Q: Which surface of the target does the binder cover?

A: The target is a GRAM domain-containing protein from Methanomicrobiales. The minibinder, 73 residues long, covers one face of its C-terminal helix and the neighboring strand and loops.

Q: These are the starting sequences.

Target: MESLQEDEQIIVQDTGKSDFFGKGTLYLTTRRLVFEVGEGGLLSRSTETRIDQPVESISSFSAAGRRILVVHFEGNMEPSTLHIDNPEKWETAIRSVMVMSGGT

Binder: SSESERQALAEIKKLKEKAKKADSPDEIDAIFDEIAEIVKKNLPGENKEAMLAFLAEQKEKILKKAEERKKKQ

Predicted structure:
């Protein structure tokens, strides 16, 4: 994840898989949730952003199994289903960012 | 995910609301020191440094809003 904003910090990152976009890396920052597909082979910069959503646009999120995080964004008809280790860790991290950044 | 994490986040939320209403920079500092201790003790340890940096950013926003309220007296 190369285009962090001023004062933006990565809270959690890990490799995972999206049902629609395939294998990639999920990032939670102090501002947004980002999923980048295309892992580094010989040229580690061959990634494309497929999810880039402000934390404020998350309307629901839950651990839906041992390795499943389900996230719904405002305006999207379908949730994003992400296969990732420790989905409860991601829930706590997302909630922490919301509590610390919120609330109006 | 644990009950202690949920309780810690609920307490952090209460303290943040208290800080938003506080008029004194010293009171705001003390409240945010308390929040930082809750983060250190009760939330997952991964990237605590980033979370504490984020907390410091939130404190500065609240300090600025408190100063703006004093200007409107």

How should the results be read?

A: All structures and binding effects here are computed, and only experiments could confirm them. Each variant is built on, and compared with, the best design so far, called the incumbent.

Q: Binder Leu9, in helix 1, rests on target Arg95 and Ser96, while Met51, in helix 3, meets target Ile11, Ser96 and Met100. What does L9E+M51L do?

A: It is predicted to weaken binding severely, leaving no reliable pose. A charge may be costly where leucine was packed, but the methionine changes too.

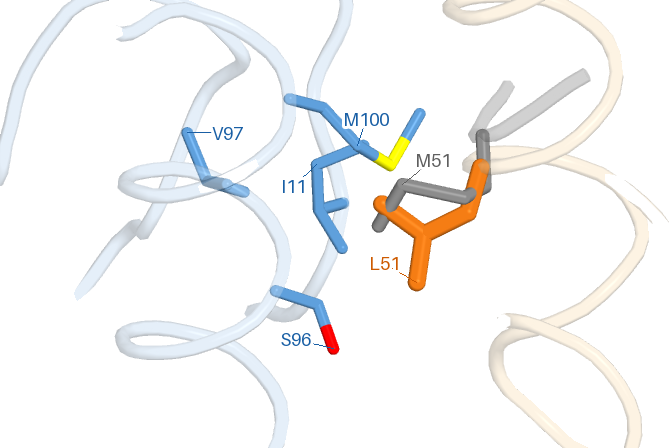
M51L near target Ile11, Ser96 and Met100, with the old side chain gray, the new one orange and target residues blue. Dashes in these pictures mark polar contacts in a single prediction; the description keeps to bonds found in a majority of the models.

Q: Binder Lys20 hydrogen-bonds to the backbone of target Gly103. What about K20R?

A: Predicted binding is essentially unchanged, so lysine stays. Arginine bonds to the backbones of both Gly102 and Gly103, but this probably flexible tail may offer little reward.

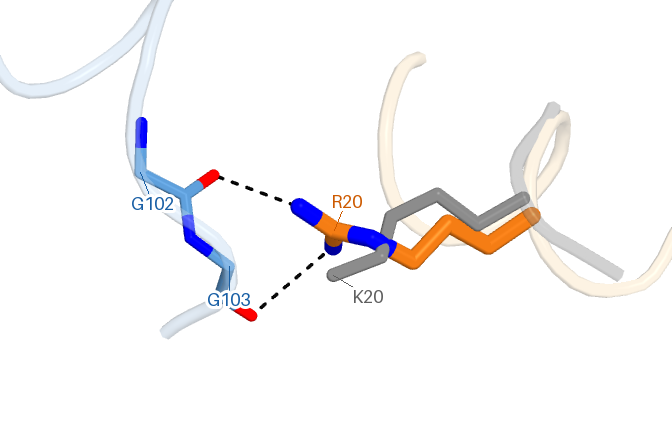
K20R beside target Gly102 and Gly103.

Q: In the binder's loop, Pro44 lies against target Thr92 and Glu46 forms a salt bridge with target Lys89. How does P44Y+E46R fare?

A: The pair is predicted to weaken binding drastically, and no dependable pose emerges. Arginine could repel Lys89, and losing proline could reshape the loop.

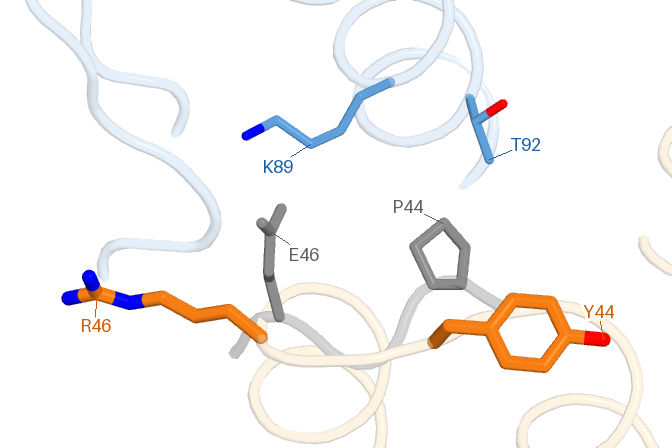
P44Y+E46R with target Lys89 and Thr92.

Q: L9D+M51Y again replaces binder Leu9, on target Arg95 and Ser96, and Met51, on target Ile11, Ser96 and Met100. What happens?

A: Binding is predicted to weaken sharply, with the pose uncertain. Both substitutions bring polar groups into packed positions, and either could be responsible.

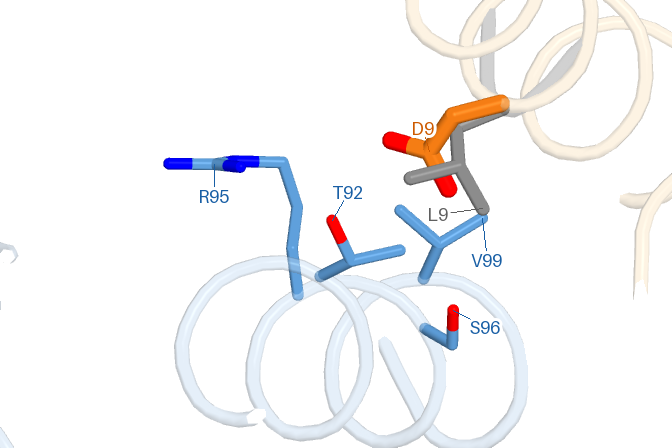
L9D near target Arg95, Ser96 and Val99, with the variant laid onto the earlier design's pose.

Q: Binder Glu5 touches and hydrogen-bonds to target Thr92, and Glu57 sits near target Asp7. What comes of E5S+E57Q?

A: This variant is predicted to strengthen binding and becomes the incumbent. Ser5 only grazes Thr92, while Gln57 bonds to the Asp7 backbone. Relief of repulsion between two acids is a plausible reason, though neither substitution is tested alone.

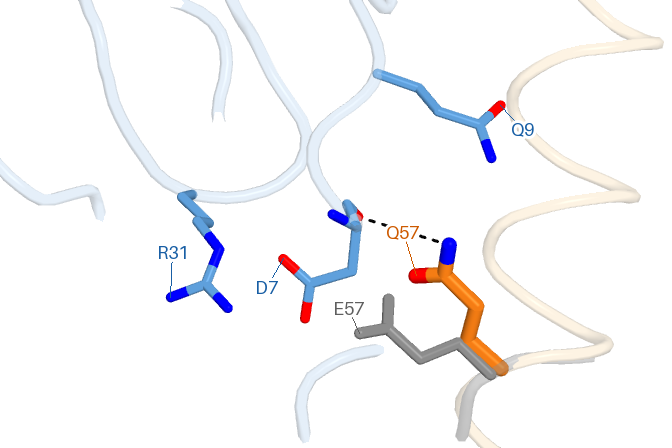
E57Q with target Asp7, Gln9 and Arg31.

Q: E46K+A53P replaces binder Glu46, paired with target Lys89, and Ala53, which brushes target Gln9. What is the effect?

A: The prediction is for much weaker binding, with no trustworthy pose. The new lysine would face another positive charge, and proline, lacking a backbone NH, probably disrupts helix 3.

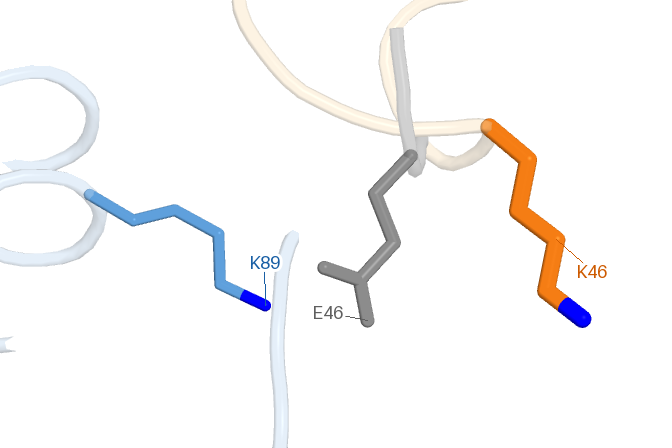
E46K beside target Lys89.

Q: What about M51F+A53K, given that binder Met51 meets target Ile11, Ser96 and Met100, and Ala53 scarcely reaches target Gln9?

A: Predicted binding holds about level, and the incumbent remains. Phe51 keeps the same partners and Lys53 settles against Gln9. Both may be neutral here, or their effects may cancel.

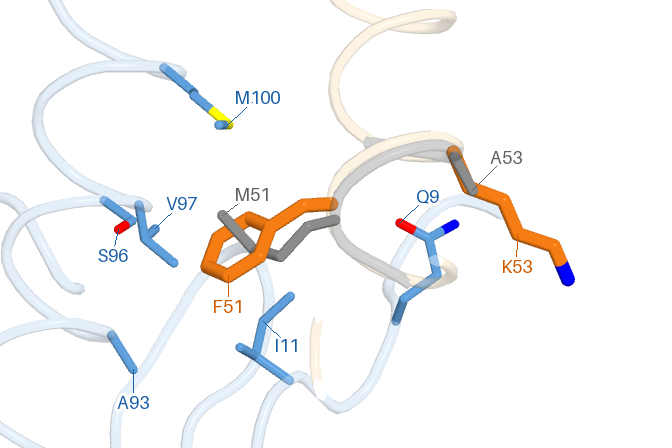
M51F+A53K with target Gln9, Ile11, Ser96 and Met100.

Q: Gly45, in the binder's loop, has no lasting target contact. Does G45T matter?

A: It is predicted to strengthen binding and is carried forward. Threonine makes no lasting contact either, but binder Asn47 gains a hydrogen bond to the target's Ile10 backbone, and binder Leu9 reaches target Val99. Restricting a flexible loop may position other residues better.

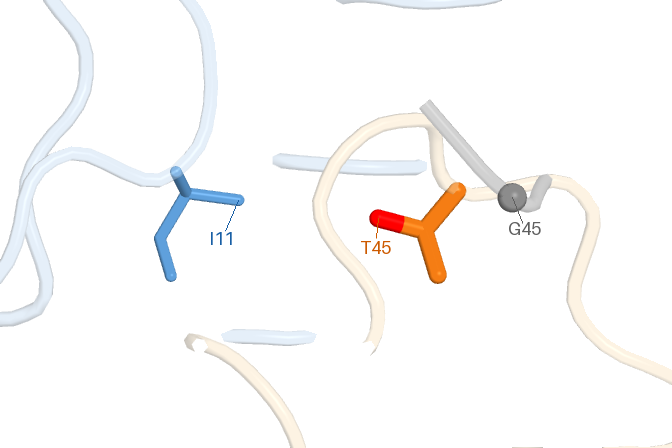
G45T with target Ile11.

Q: Binder Lys13 touches target Thr104 and bonds to its backbone. What does K13E do?

A: It leaves predicted binding about the same and is not kept. Glutamate gives up Thr104 and just skims target Val99, while binder Arg6 no longer sits close to target Arg95. Again, tail contacts seem to count for little.

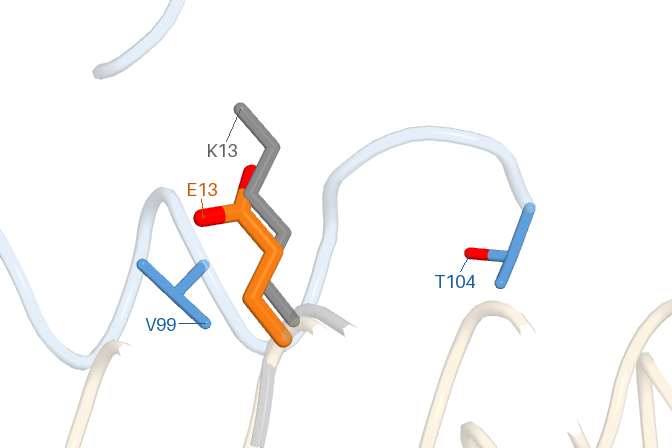
K13E near target Val99 and Thr104.

Q: Binder Met51 now lies against target Ile11 and Met100. How does M51F behave alone?

A: In this incumbent it is predicted to weaken binding greatly. The ring adds target Ser96 to those partners, but binder Asn47 loses its bond to the target's Ile10 backbone. The earlier, tolerated phenylalanine came with Gly45 and Lys53, so room for it may depend on its surroundings.

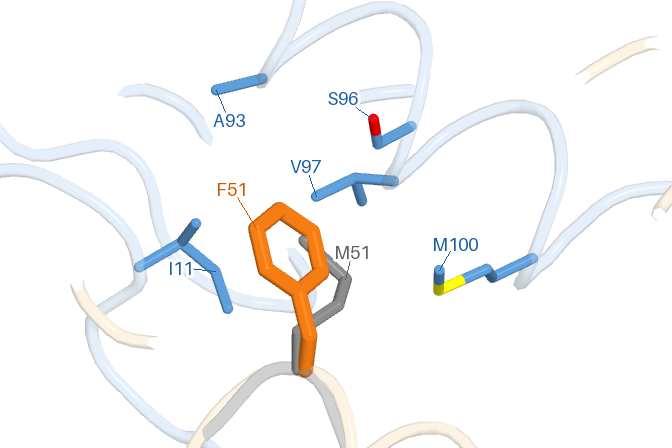
M51F among target Ile11, Ser96 and Met100.

Q: Binder Thr45 has no regular partner, and Met51 contacts target Ile11 and Met100. What follows from T45Y+M51I?

A: Weaker binding is predicted. Tyr45 lies over target Thr92, Ala93 and Ser96, with hydrogen bonds to Ser96 and the Thr92 backbone, and Ile51 keeps methionine's partners. However, binder Leu9 leaves target Val99 and binder Gln57 stops packing against target Asp7. The new contacts may come at the expense of overall fit.

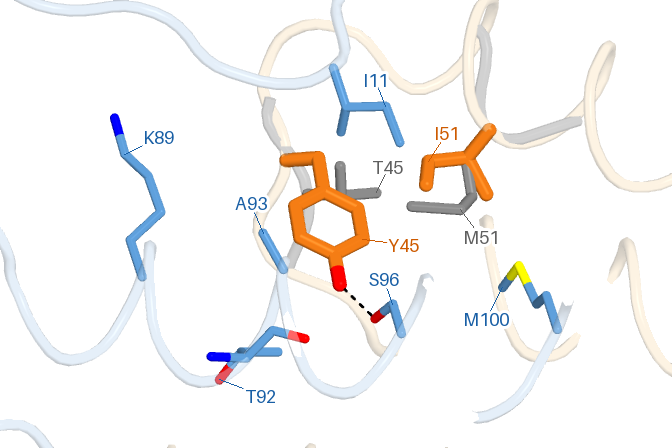
T45Y+M51I with target Ile11, Thr92, Ala93, Ser96 and Met100.

Q: And K20R+M51F, with binder Lys20 now hardly touching target Gly102, and Met51 on target Ile11 and Met100?

A: Together they are predicted to weaken binding. Arg20 bonds to the Gly102 backbone and touches target Gly103, and Phe51 adds target Ser96. Phenylalanine is the likelier cause, given its result alone.

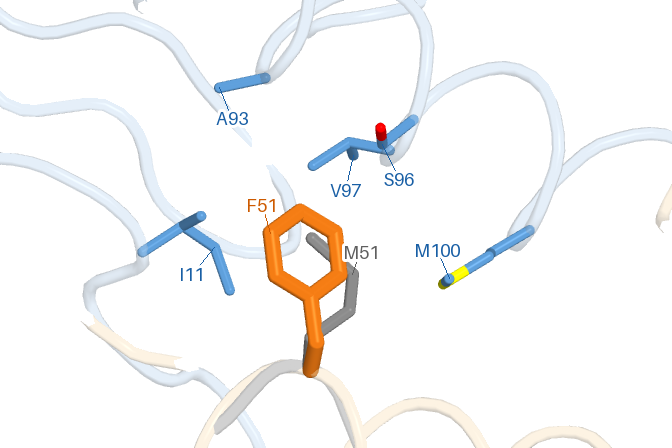
M51F beside target Ile11, Ser96 and Met100.

Q: E46L+A53K replaces binder Glu46, salt-bridged to target Lys89, and Ala53, at the edge of target Gln9. What results?

A: Binding is predicted to strengthen, making this the incumbent. Leu46 nestles against target Ile11 and Ala93, and Lys53 lies along Gln9. Binder Thr45 now meets Lys89, and binder Asn47 trades its bond to target Ile10 for a backbone-to-backbone bond with Ile11. Covering nonpolar surface may be worth more than an exposed salt bridge, although lysine could contribute too.

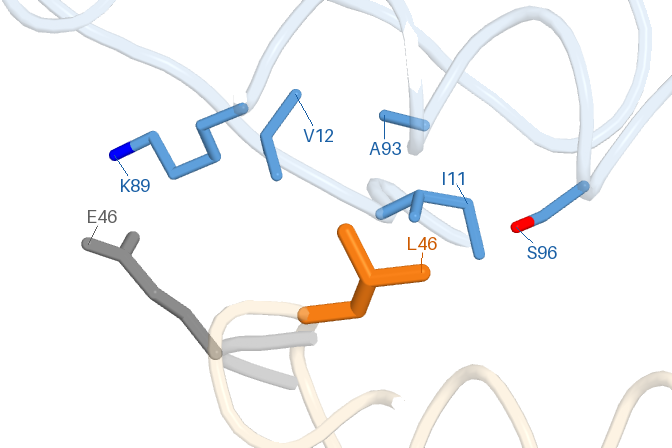
E46L with target Ile11, Lys89 and Ala93.

Q: Binder Ala50 rests against target Gln9. What does A50G change?

A: Predicted binding barely moves, and alanine stays. Glycine lightly touches target Gln9, Ile10 and Ile11, and binder Asn47 regains its bond to the Ile10 backbone, perhaps offsetting the missing methyl group.

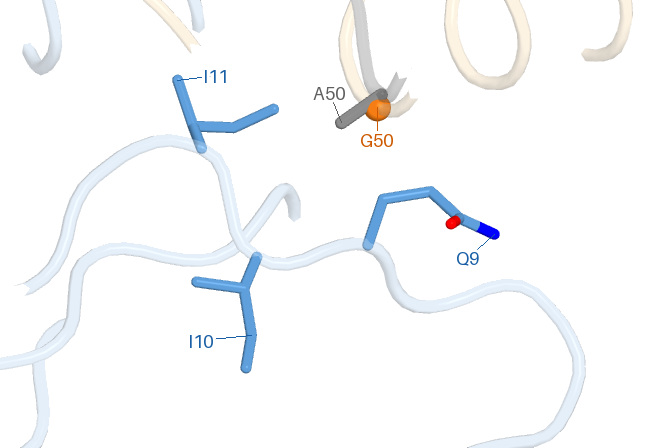
A50G near target Gln9, Ile10 and Ile11.

Q: Binder Leu43 only skims target Thr92 and Ser96, while Lys53 contacts target Gln9. How does L43E+K53E do?

A: It is predicted to weaken binding substantially. The glutamates keep those contacts, but binder Asn47 loses its hold on target Ile11, and binder Ser5 loses a hydrogen bond to Thr92. Leucine may have supported the loop, and added negative charge may suit the region around target Asp7 poorly.

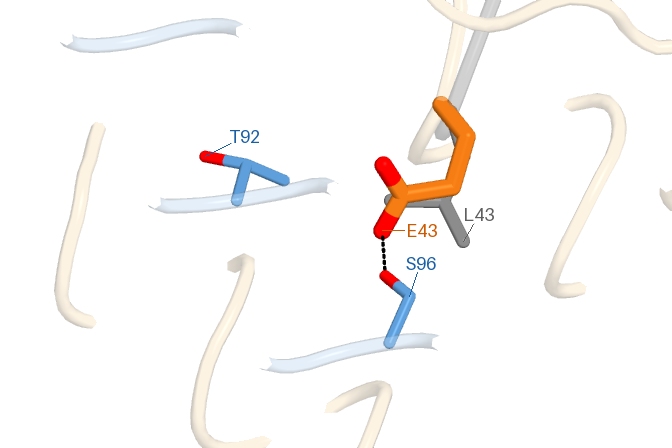
L43E beside target Thr92 and Ser96.

Q: Binder Ser5 hydrogen-bonds to target Thr92, and Ala50 sits against target Gln9. What about S5D+A50E?

A: The prediction is weaker binding. Both acids keep their partners, yet the binder's loop loosens: Thr45 leaves target Lys89, Leu46 leaves target Ile11, and Asn47 loses its backbone bond there. Since alanine and glycine both fit at position 50, glutamate may crowd it, though Asp5 could share the blame.

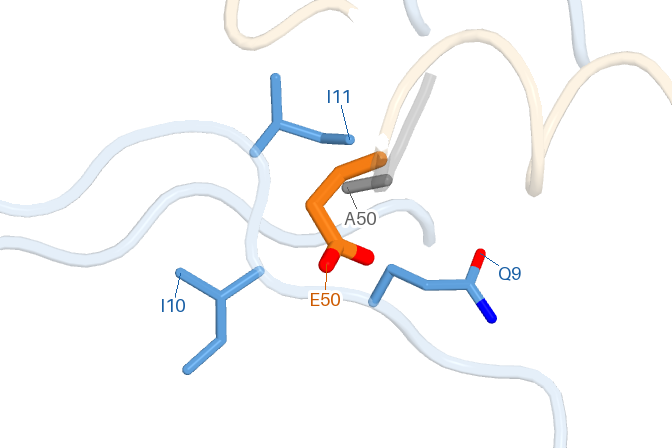
A50E with target Gln9, Ile10 and Ile11.

Q: Binder Leu9 contacts target Arg95 and Ser96, and binder Ile12 grazes target Val99 and Met100. What does L9I+I12L do?

A: The exchange is predicted to strengthen binding and is kept. Binder Ile9 meets target Thr92, Arg95 and Val99, while Leu12 still only grazes its neighbors. Binder Lys13 reaches Val99, and binder Phe32 and Ile35 close on Met100 as Met51 leaves it. Subtle repacking of the binder's helices may explain the gain.

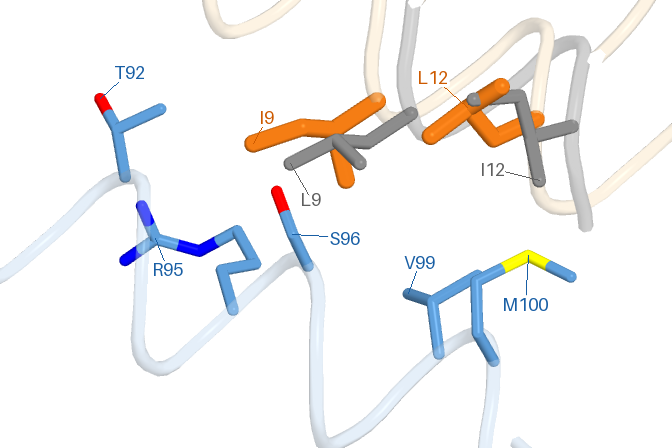
L9I+I12L with target Thr92, Arg95, Val99 and Met100.

Q: Binder Leu46 covers target Ile11 and Ala93, and Gln58 touches target Met100. What is the outcome of L46I+Q58R?

A: This pair is predicted to weaken binding. Ile46 adds target Val12, and Arg58 touches target Ser101 and bonds to the Met100 backbone. But binder Lys16 loses its own bond to that backbone, and binder Ile9 shifts from target Thr92 to Ser96. Arginine may compete with lysine, or the branched isoleucine may strain the loop.

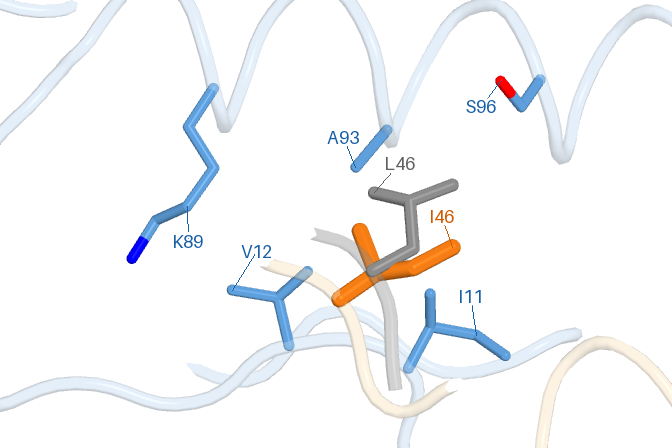
L46I among target Ile11, Val12 and Ala93.

Q: Binder Asn47 lies against target Ile11, and their backbones share a hydrogen bond. What does N47M do?

A: Binding is predicted to weaken dramatically. Methionine retains both interactions, though binder Met51 loses Ile11. The contacts explain little of so large a drop; asparagine may help shape the loop leading into helix 3.

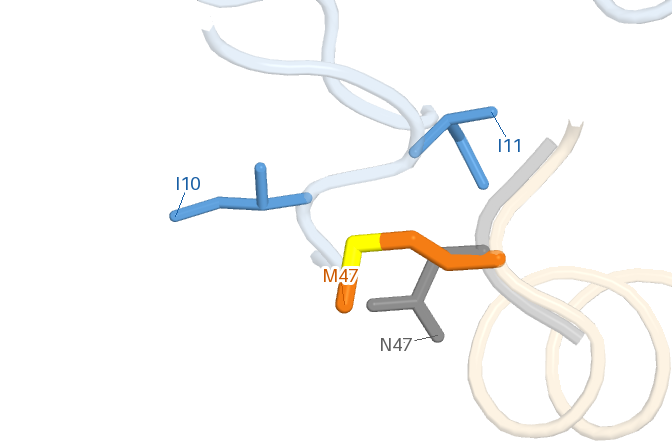
N47M beside target Ile10 and Ile11.

Q: Which design is best overall?

A: It carries E5S+L9I+I12L+G45T+E46L+A53K+E57Q and is predicted to bind far more strongly than the start, with a confidently modelled interface.

Final binder: SSESSRQAIAELKKLKEKAKKADSPDEIDAIFDEIAEIVKKNLPTLNKEAMLKFLAQQKEKILKKAEERKKKQ

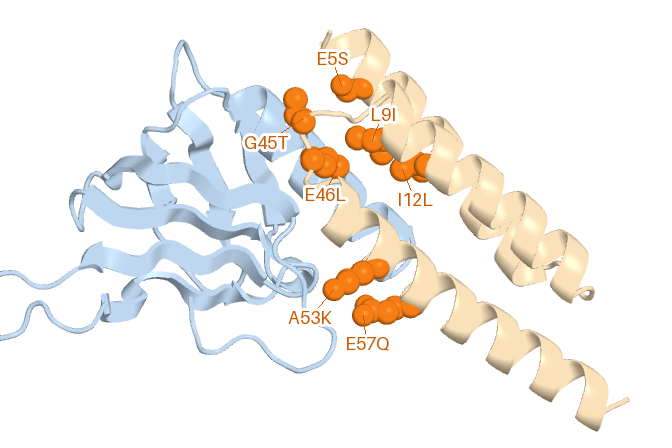
The final complex, with the target pale blue, the binder pale orange and side chains that differ from the start as orange spheres.

Q: What does this target want from a binder?

A: The predictions favor nonpolar cover over two patches. Target Met100 is surrounded by binder Phe32, Ile35, Phe54, Leu55 and Gln58, with binder Lys16 bonding to its backbone and binder Ile9 on nearby Arg95 and Val99. Phe54 also reaches target Thr30, Val97 and Ser101, though it is never varied. Target Ile11 is covered by binder Leu46, Asn47, Ala50 and Met51.

Along the binder, they favor an aliphatic side chain at 9, threonine at 45, leucine at 46, asparagine at 47, a small residue at 50 and flexible methionine at 51. At the polar edge, Lys53 suits target Gln9 and uncharged Gln57 suits target Asp7. Extra bonds to the target's tail bring no evident predicted gain.

The clearest things to avoid are methionine at binder position 47 and, in the Thr45 designs, phenylalanine at 51. Acids at 9, 43, 50 or 53, positive charge at 46 and proline in helix 3 also look unfavorable, but that evidence comes only from paired substitutions.